# Substitutions in a nanobody designed against a molybdopterin synthase subunit

The target is the molybdopterin synthase sulfur carrier subunit from Mycobacteriales.

Target sequence: MADNQVLIRYFAAAADIIGRAEETIIFTGTPSLGDLHEQLLQEYGQRIAQLLSVSAFLVGGELTRDPTHPISGNVDVLPPFAGG

Starting nanobody, numbered sequentially along the chain: EVQLVESGGGVVQPGGSLRLSCAASGFTSLFRRVYWYRQAAGIERELIASISSNGGSNYVDSVKGRFTISRDNSENTMYLQMNSLRAEDTGLYYCAKTKNENVIIIFGNADGLLVWGQGTLVTVSS

A model of the two together, with the target as the first chain:
């Protein structure tokens, strides 16, 4: 079974909340956006829960919040940011 | 350089318990996620459990409910409590961490991405 490397990039306030601009998570098979969210909750605890609930995610060029959306490659975490 | 040393392996009867430990040295910061793998004869190492610095834990189905991973961040030490042991749990048990802290592993075998300990042998036989 092939490994799936998911590169996650955190933009704007997301990077500040997480404390890093990007990371890679290795799954077996094709994870869903919901699977990714569960693992991020494990890594960062409840502090990331609000960020995930208000953010949109760019997956393969598609902006989505659908937890069933399959992912591979890049996922961009885009919080609701109105500029500074 | 980081060194990982497992201990606590031994011979137990089916249904018995063991507690494995993994001590880390040669590090400058708290490890993000730490992993237990096991290897039975003739099989590739398999990931069985992992734990984050926040305590978030993953288990494969075959050990869920029987094994508990834990860690002591003040000592940078990880533990695996193994209860209700079965013959199929026999094997070498390794602790590991990823070489790059920006990479974490959920499932699968990622030998080239990991720093390994020497292993501790667990034998479950009557």
């Amino acid at each position: 079974m092939a490994d799936n490397q998911v590169l996650i990039r955190y933009f704007a306030a997301a990077a500040d909340i997480i404390g890093r601009a990007e990371e890679t998570i290795i799954f077996t098979g094709t994870p869903s956006l919901g699977d990714l969210h569960e693992q991020l909750l494990q890594e960062y605890g409840q502090r990331i829960a609000q960020l995930l609930s208000v953010s949109a995610f760019l997956v393969g060029g598609e902006l989505t919040r659908d937890p069933t959306h399959p992912i591979s490659g890049n996922v961009d975490v885009l919080p609701p940011f109105a500029g500074g | 350089e980081v060194q990982l040393v497992e201990s606590g392996g031994g011979v137990v009867q089916p249904g018995g318990s063991l507690r494995l430990s993994c001590a880390a040295s040669g590090f400058t910061s708290l490890f993000r996620r730490v992993y237990w793998y096991r290897q039975a004869a003739g099989i590739e190492r398999e990931l069985i459990a992992s734990i984050s610095s926040n305590g978030g834990s993953n288990y494969v189905d075959s050990v869920k409910g029987r094994f508990t991973i834990s860690r002591d961040n003040s000592e940078n030490t990880m533990y695996l409590q193994m209860n209700s042991l079965r013959a199929e749990d026999t094997g070498l048990y390794y602790c590991a961490k990823t070489k790059n802290e920006n990479v974490i592993i959920i499932f699968g075998n990622a030998d080239g991405l990991l720093v390994w300990g020497q292993g501790t042998l667990v034998t479950v036989s009557s």

Nothing here has been measured; the structures and all effects on binding are a model's predictions.

## N102E

The first candidate puts an acid in the binder's CDR3, where N102 hydrogen-bonds to target R20 and pairs its backbone with that of target T24. Predicted affinity is about unchanged, so the starting design remains the baseline.

E102 keeps the backbone pairing, loses the bond to R20 and sits near the like charge of target E22. Binder G108 gains a backbone hydrogen bond to target T28, which may offset those costs.

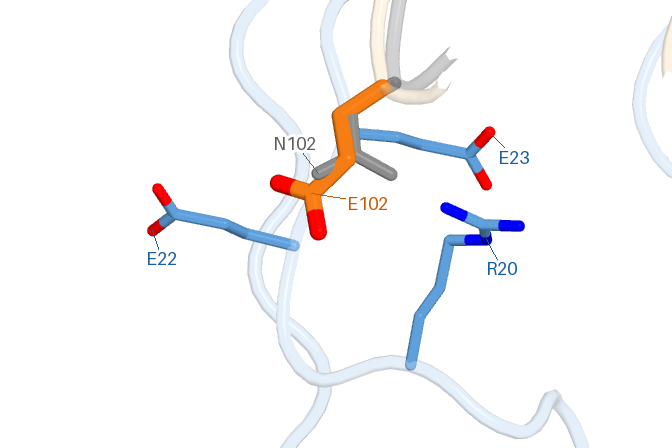
N102E, with the old side chain in gray, the new one in orange, and target R20, E22 and E23 in blue. Only one of the repeated predictions is pictured each time, with dashes for its possible hydrogen bonds; the discussion ignores those that don't recur across predictions.

## F107W

Further along CDR3, F107 rests against T28 in a target strand, and this substitution enlarges its ring. There is no real predicted gain or loss, and the baseline stands.

W107 lies against the same threonine, while binder R32 picks up contact with target R20. The extra aromatic surface apparently finds nothing useful to cover.

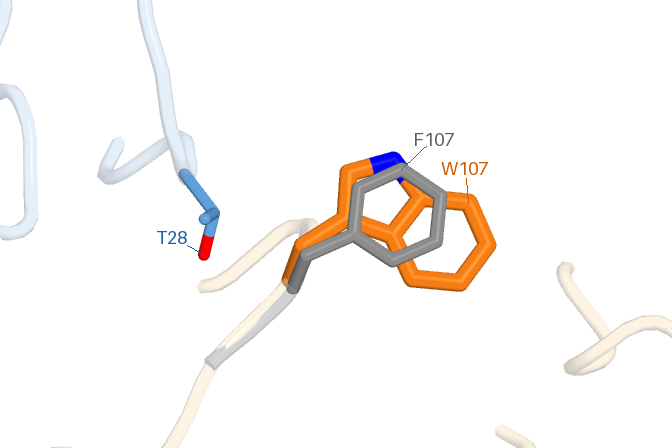
F107W beside target T28.

## R33D

R33, in CDR1, faces a target helix, where it hydrogen-bonds to Q42 and lies against E43, forming a salt bridge with it. Aspartate shortens the side chain and reverses its charge. Predicted affinity falls sharply, and the arginine stays.

The model cannot place this candidate reliably, so there are no new contacts to read. The likely trouble is the missing salt bridge, perhaps compounded by repulsion from E43.

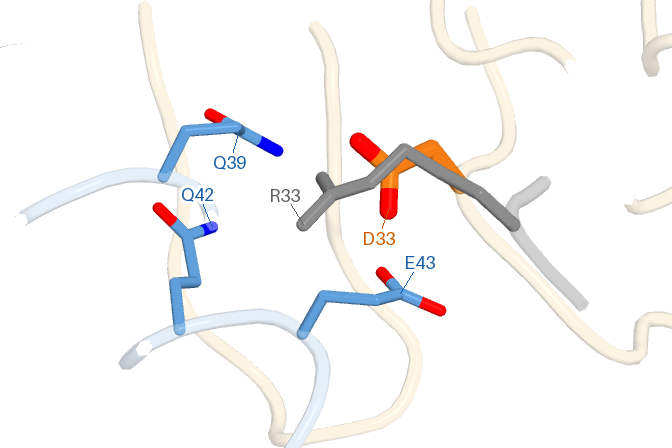
R33D with target Q39, Q42 and E43.

## I106V

In CDR3, I106 pairs its backbone with target I26 and sets its side chain against target I25, F27 and Q39. Valine is one carbon smaller and keeps the beta branch. Predicted affinity rises, and this candidate becomes the baseline.

V106 retains the backbone bond and the packing with F27 and Q39 but no longer reaches I25. It may sit more comfortably between the target's strand and helix, although the contacts alone do not explain the gain.

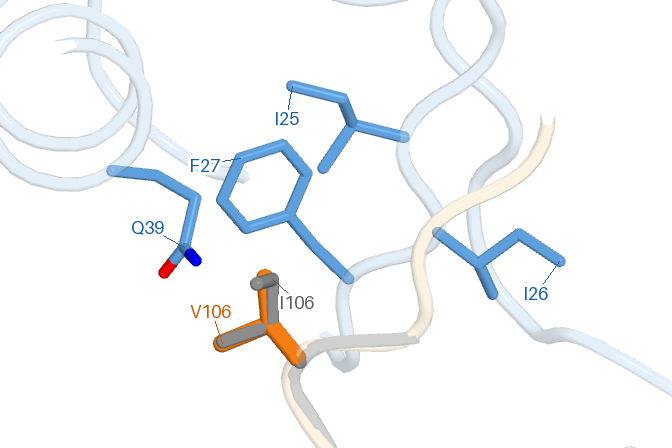
I106V among target I25, I26, F27 and Q39.

## R33N

Here a neutral amide replaces binder R33, the partner of target Q42 and E43. The result is a large predicted loss, and the substitution is dropped.

Again no dependable binding geometry emerges. Since asparagine carries no charge, repulsion cannot be the whole story at this position. Losing arginine's reach and positive charge seems to be enough.

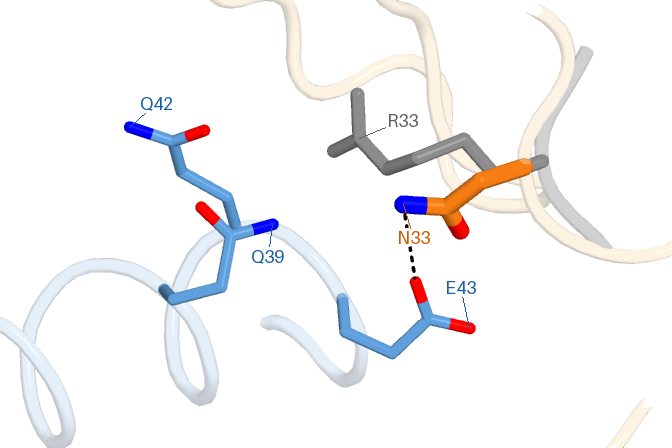
R33N near target Q39, Q42 and E43.

## S52R

S52, in CDR2, hydrogen-bonds to the backbone of target Q42. With a long, positively charged arginine in its place, predicted affinity falls, so the baseline keeps serine.

R52 preserves that bond and packs against target Q42 and E43, but other binder residues lose hydrogen bonds to the target helix: R33 to Q42, N54 to the E43 backbone, and N58 to Q39. The bulky side chain probably crowds its neighbours, even though its charge should suit the nearby glutamate.

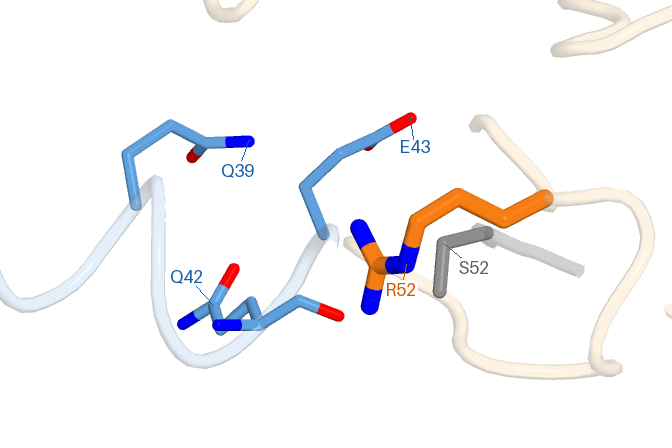
S52R with target Q39, Q42 and E43.

## N54V

Also in CDR2, N54 makes a hydrogen bond to the backbone of target E43, near the end of the helix. This candidate exchanges the amide for a hydrophobic valine of similar size. It brings a predicted gain, and N54V joins I106V in the baseline.

V54 gives up the hydrogen bond and settles against target Y44, while binder E101 gains a backbone hydrogen bond to target R20. Covering part of a tyrosine ring is plausibly worth more than a polar bond that water could also supply.

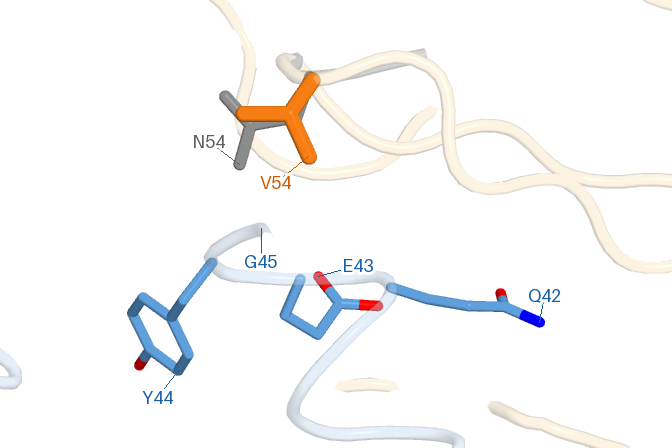
N54V alongside target Q42, E43, Y44 and G45.

## R32G

R32, in CDR1, forms salt bridges with target E23 and E43 and hydrogen-bonds to target Y44, while lying against the like-charged target R20. Glycine removes the side chain altogether. Predicted affinity falls, and R32 is retained.

G32 has no lasting contact with the target, though binder N102 now packs against E23. Whatever relief comes from separating two arginines seems smaller than the value of the lost polar interactions.

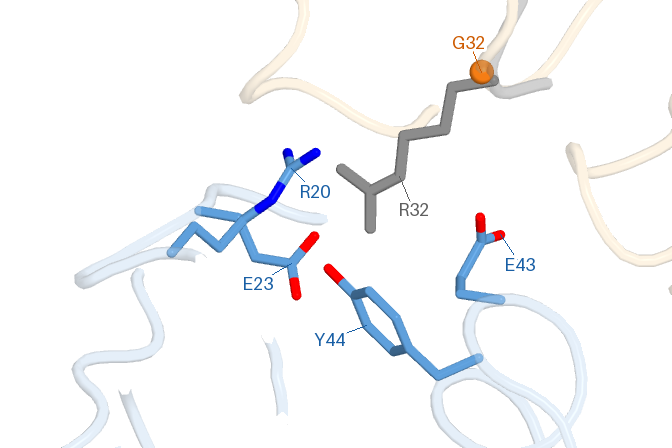
R32G with target R20, E23, E43 and Y44.

## R32Q

Glutamine offers a fairly long, polar but neutral side chain where binder R32 meets target R20, E23, E43 and Y44. This too gives a predicted loss, leaving the baseline as it is.

Q32 holds none of those partners consistently. Binder N102 again contacts E23, and binder S57 loses its backbone hydrogen bond to target Q42. An amide appears to be a poor stand-in for a charged group reaching toward glutamates.

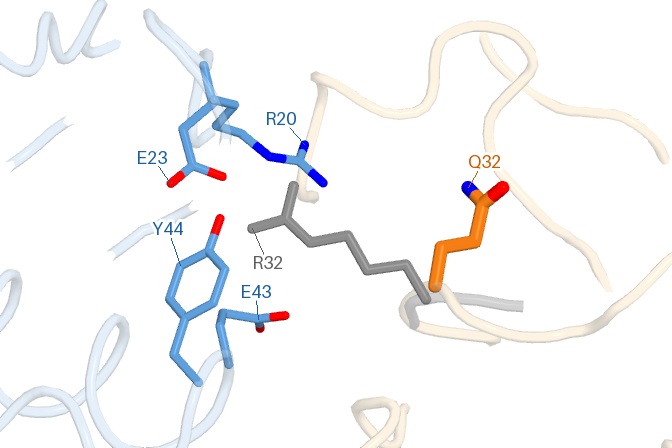
R32Q near target R20, E23, E43 and Y44.

## S57L

S57, in CDR2, meets target Q42 through a backbone hydrogen bond. When it becomes leucine, predicted affinity holds about level, and the substitution is not carried forward.

L57 makes the same bond and adds no packing, while binder E101 loses its bond to target R20. A contact made through the main chain probably depends little on the side chain attached.

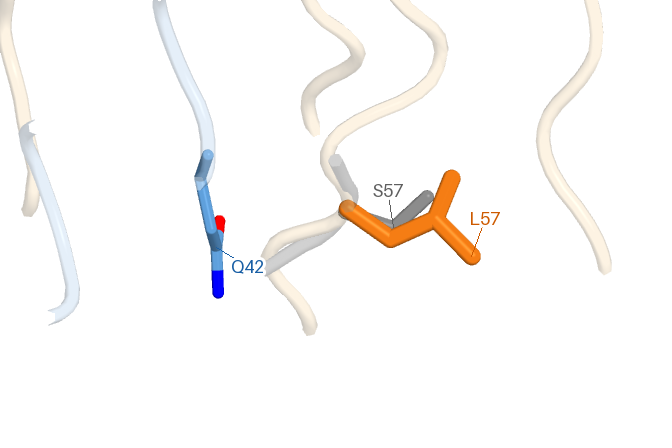
S57L beside target Q42.

## F107M

In the current baseline, binder F107 only grazes target I26, F27 and T28. This candidate trades its ring for a flexible methionine. Predicted affinity scarcely moves, and phenylalanine stays.

M107 brushes the same residues plus target D3, and the bond from binder E101 to target R20 again disappears. Together with the tryptophan result, this suggests that side chain 107 is peripheral.

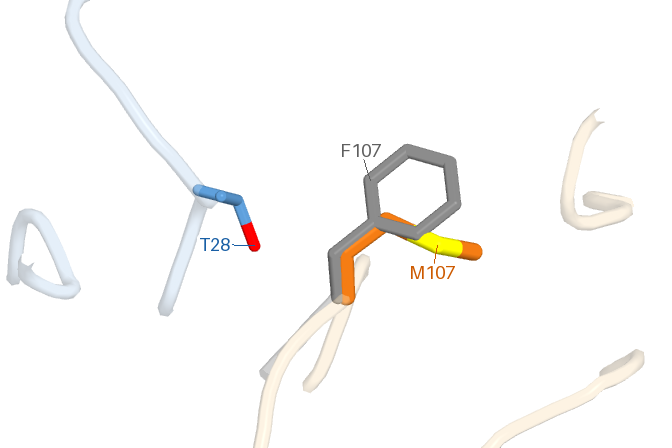
F107M next to target T28.

## R33S

Binder R33, with its hydrogen bond to target Q42 and its packing and salt bridge with target E43, now becomes a small serine. Predicted affinity falls steeply, and the candidate is set aside.

S33 does hydrogen-bond to E43, but that is its only contact. A short, neutral hydroxyl apparently cannot replace a side chain that pairs with the charge and also reaches Q42.

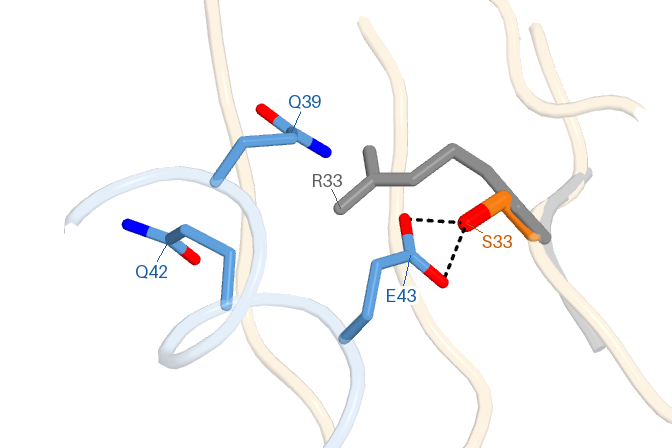
R33S with target Q39, Q42 and E43.

## R32Y

This substitution places an aromatic ring where binder R32 links target E23, E43 and Y44 beside target R20. The predicted loss is large, and the baseline is unchanged.

Y32 finds no stable partner on the target. Glycine and glutamine forfeit the same interactions at less cost, so the rigid ring may also be hard to accommodate, although the contacts do not show why.

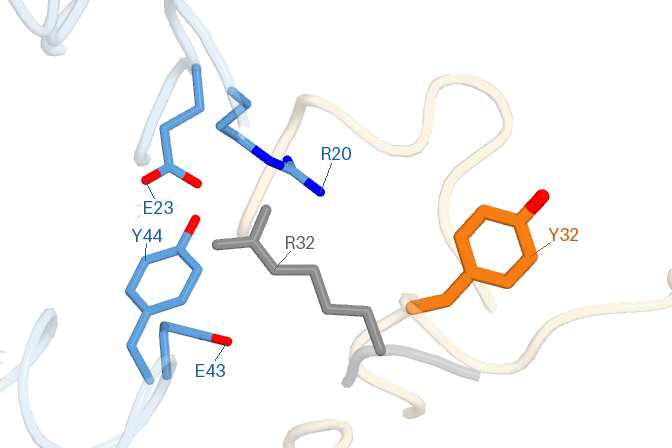
R32Y among target R20, E23, E43 and Y44.

## S52D

Binder S52 bonds to the backbone of target Q42 and, in this baseline, also lies against target E43. Aspartate adds a little bulk and a negative charge. Predicted affinity falls a long way, so serine remains.

The model settles on no trustworthy complex. A carboxylate would presumably be repelled by E43, and it cannot donate a hydrogen bond as serine does. Taken with S52R, this points to a need for something small and neutral.

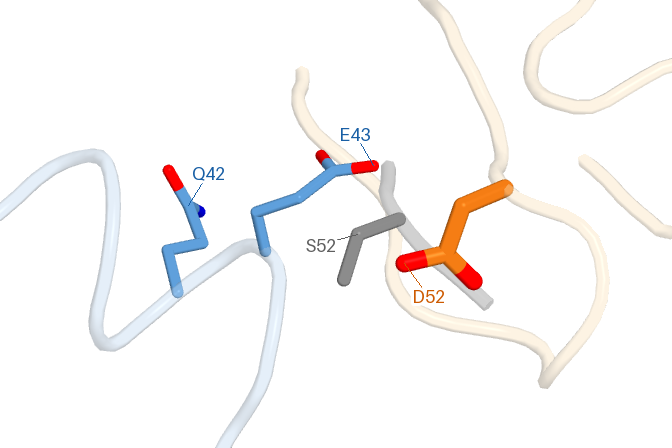
S52D beside target Q42 and E43.

## R33H

Histidine, which can donate hydrogen bonds but is mostly uncharged at neutral pH, takes the place of binder R33 opposite target Q42 and E43. Another large predicted loss follows, and arginine is kept.

Like serine, H33 makes only a hydrogen bond to E43. Binder F107 gains a backbone bond to target T28, but binder N58 and E101 lose their bonds to target Q39 and R20, respectively. Length and a full positive charge both seem to matter here.

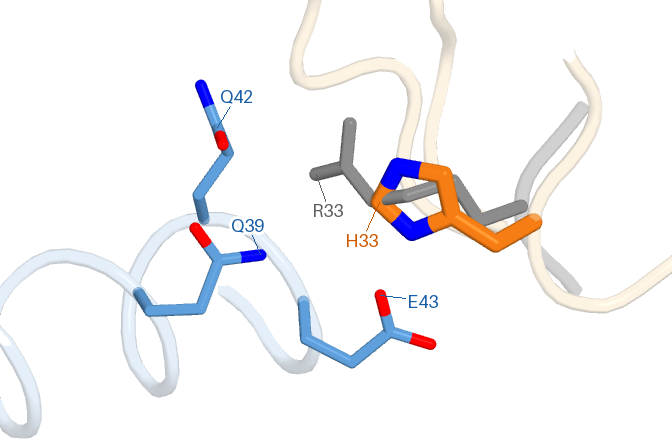
R33H near target Q39, Q42 and E43.

## F31L

F31 sits in CDR1 just before the two arginines and has no persistent contact with the target. Leucine keeps the position hydrophobic but removes the ring. Predicted affinity rises, and the baseline now carries F31L+N54V+I106V.

L31 does not engage the target either, and the only new contact is binder N102 against target E23. That contact also appears in R32G and R32Q, so it is a thin explanation. An indirect effect on the shape of CDR1 is possible.

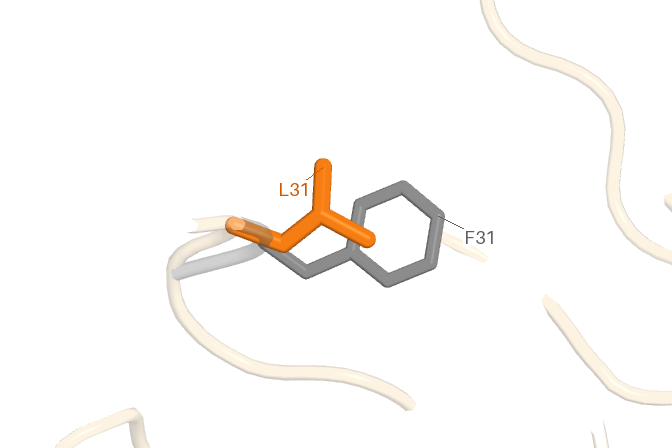
F31L, with no target residue near enough to be drawn.

## V106L

Binder V106 pairs its backbone with target I26 and packs against that residue and target F27 and Q39. Leucine adds a carbon and moves the branch outward. Predicted affinity is much the same, so valine stays.

L106 keeps the backbone bond and touches target I25, F27 and Q39, as isoleucine does. Binder F107 gains packing with target T28, while binder N58 loses its bond to target Q42. Since leucine and isoleucine are the same size, valine's advantage over isoleucine may be a matter of shape.

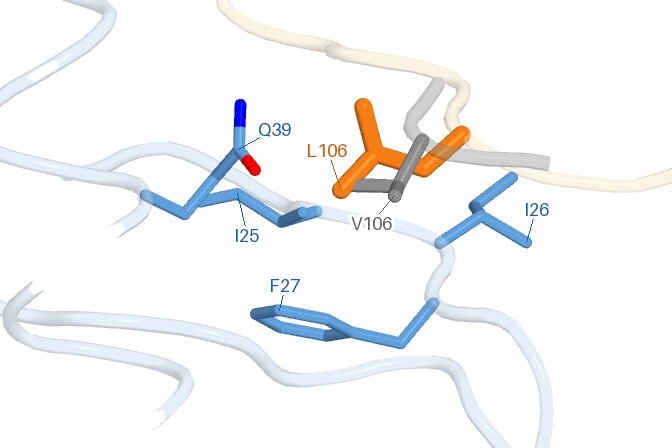
V106L among target I25, I26, F27 and Q39.

## N58R

N58, in CDR2, hydrogen-bonds to target Q42. Lengthening it to arginine leaves predicted affinity essentially flat, and the baseline keeps asparagine.

R58 bonds to target Q39 instead, a turn earlier in the helix, and binder G108 gains a backbone bond to target T28. This looks like an even trade of polar contacts, with no salt bridge to reward the added charge.

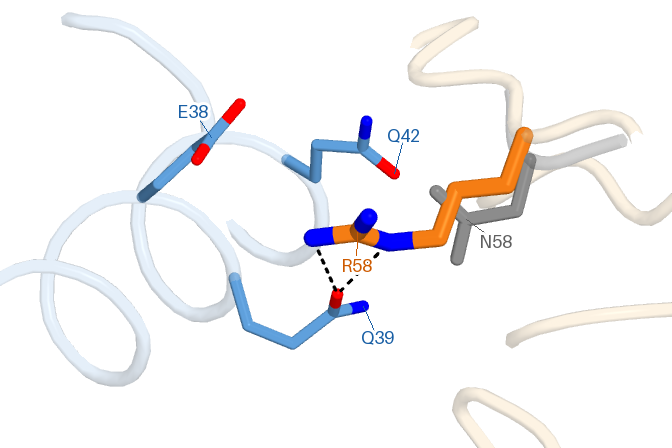
N58R with target E38, Q39 and Q42.

## R32N

In this baseline, binder R32 forms a salt bridge with target E23, hydrogen-bonds to target Y44 and lies along target R20. Asparagine in its place produces a predicted loss and is not adopted.

N32 makes only glancing contact with R20. Like the other replacements here, it probably lacks the reach and charge to hold E23 and Y44.

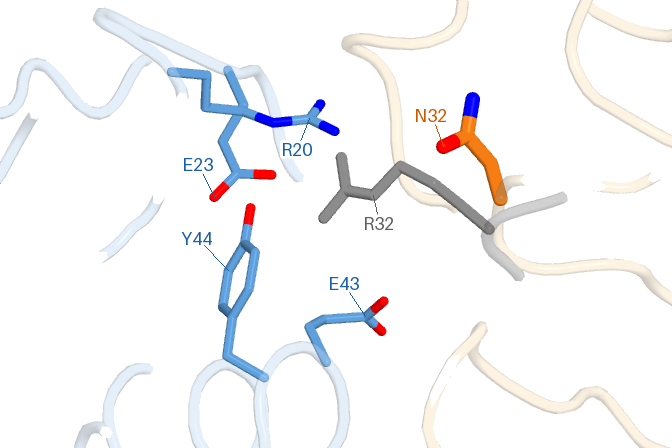
R32N near target R20, E23, E43 and Y44.

## F31L+N54V+I106V

The best design of the series combines F31L+N54V+I106V. It shows a large predicted gain over the starting nanobody, and its interface is modelled with confidence.

Final sequence: EVQLVESGGGVVQPGGSLRLSCAASGFTSLLRRVYWYRQAAGIERELIASISSVGGSNYVDSVKGRFTISRDNSENTMYLQMNSLRAEDTGLYYCAKTKNENVIIVFGNADGLLVWGQGTLVTVSS

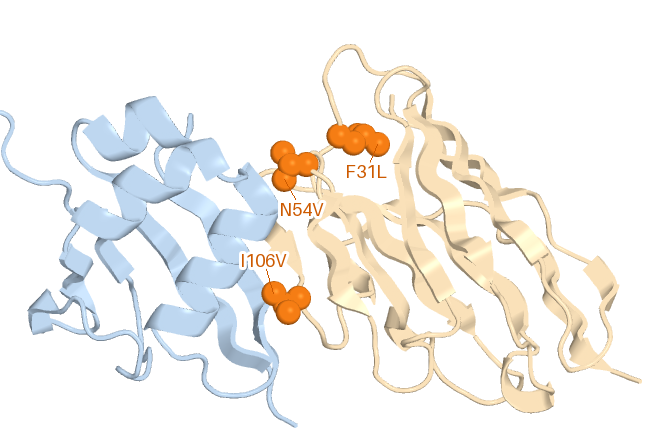
The whole final complex, with the target in pale blue, the binder in pale orange and the side chains changed by F31L+N54V+I106V as orange spheres.

The predictions favor a binder that grips both a strand and a helix of this target. Binder N102, I104 and V106 pair their backbones with target T24 and I26, while V103, I104 and V106 supply hydrophobic packing. Valine or leucine suits position 106 better than isoleucine; positions 103 and 104 are untested.

In CDR1, the predictions favor arginine at both 32 and 33. R33 engages target Q42 and E43, and every replacement tried brings a large predicted loss. R32 engages target E23 and Y44 and is worth keeping despite the nearby target R20. Leucine is preferred to phenylalanine at binder position 31, for reasons the contacts leave open.

In CDR2, the modelled preference is for a small serine at 52, against the target helix, and a compact hydrophobic valine at 54, against target Y44. Binder positions 57, 58, 102 and 107 accept the substitutions tried without clear benefit. What the predictions discourage is replacing either CDR1 arginine, or putting bulk or negative charge at position 52, next to target E43.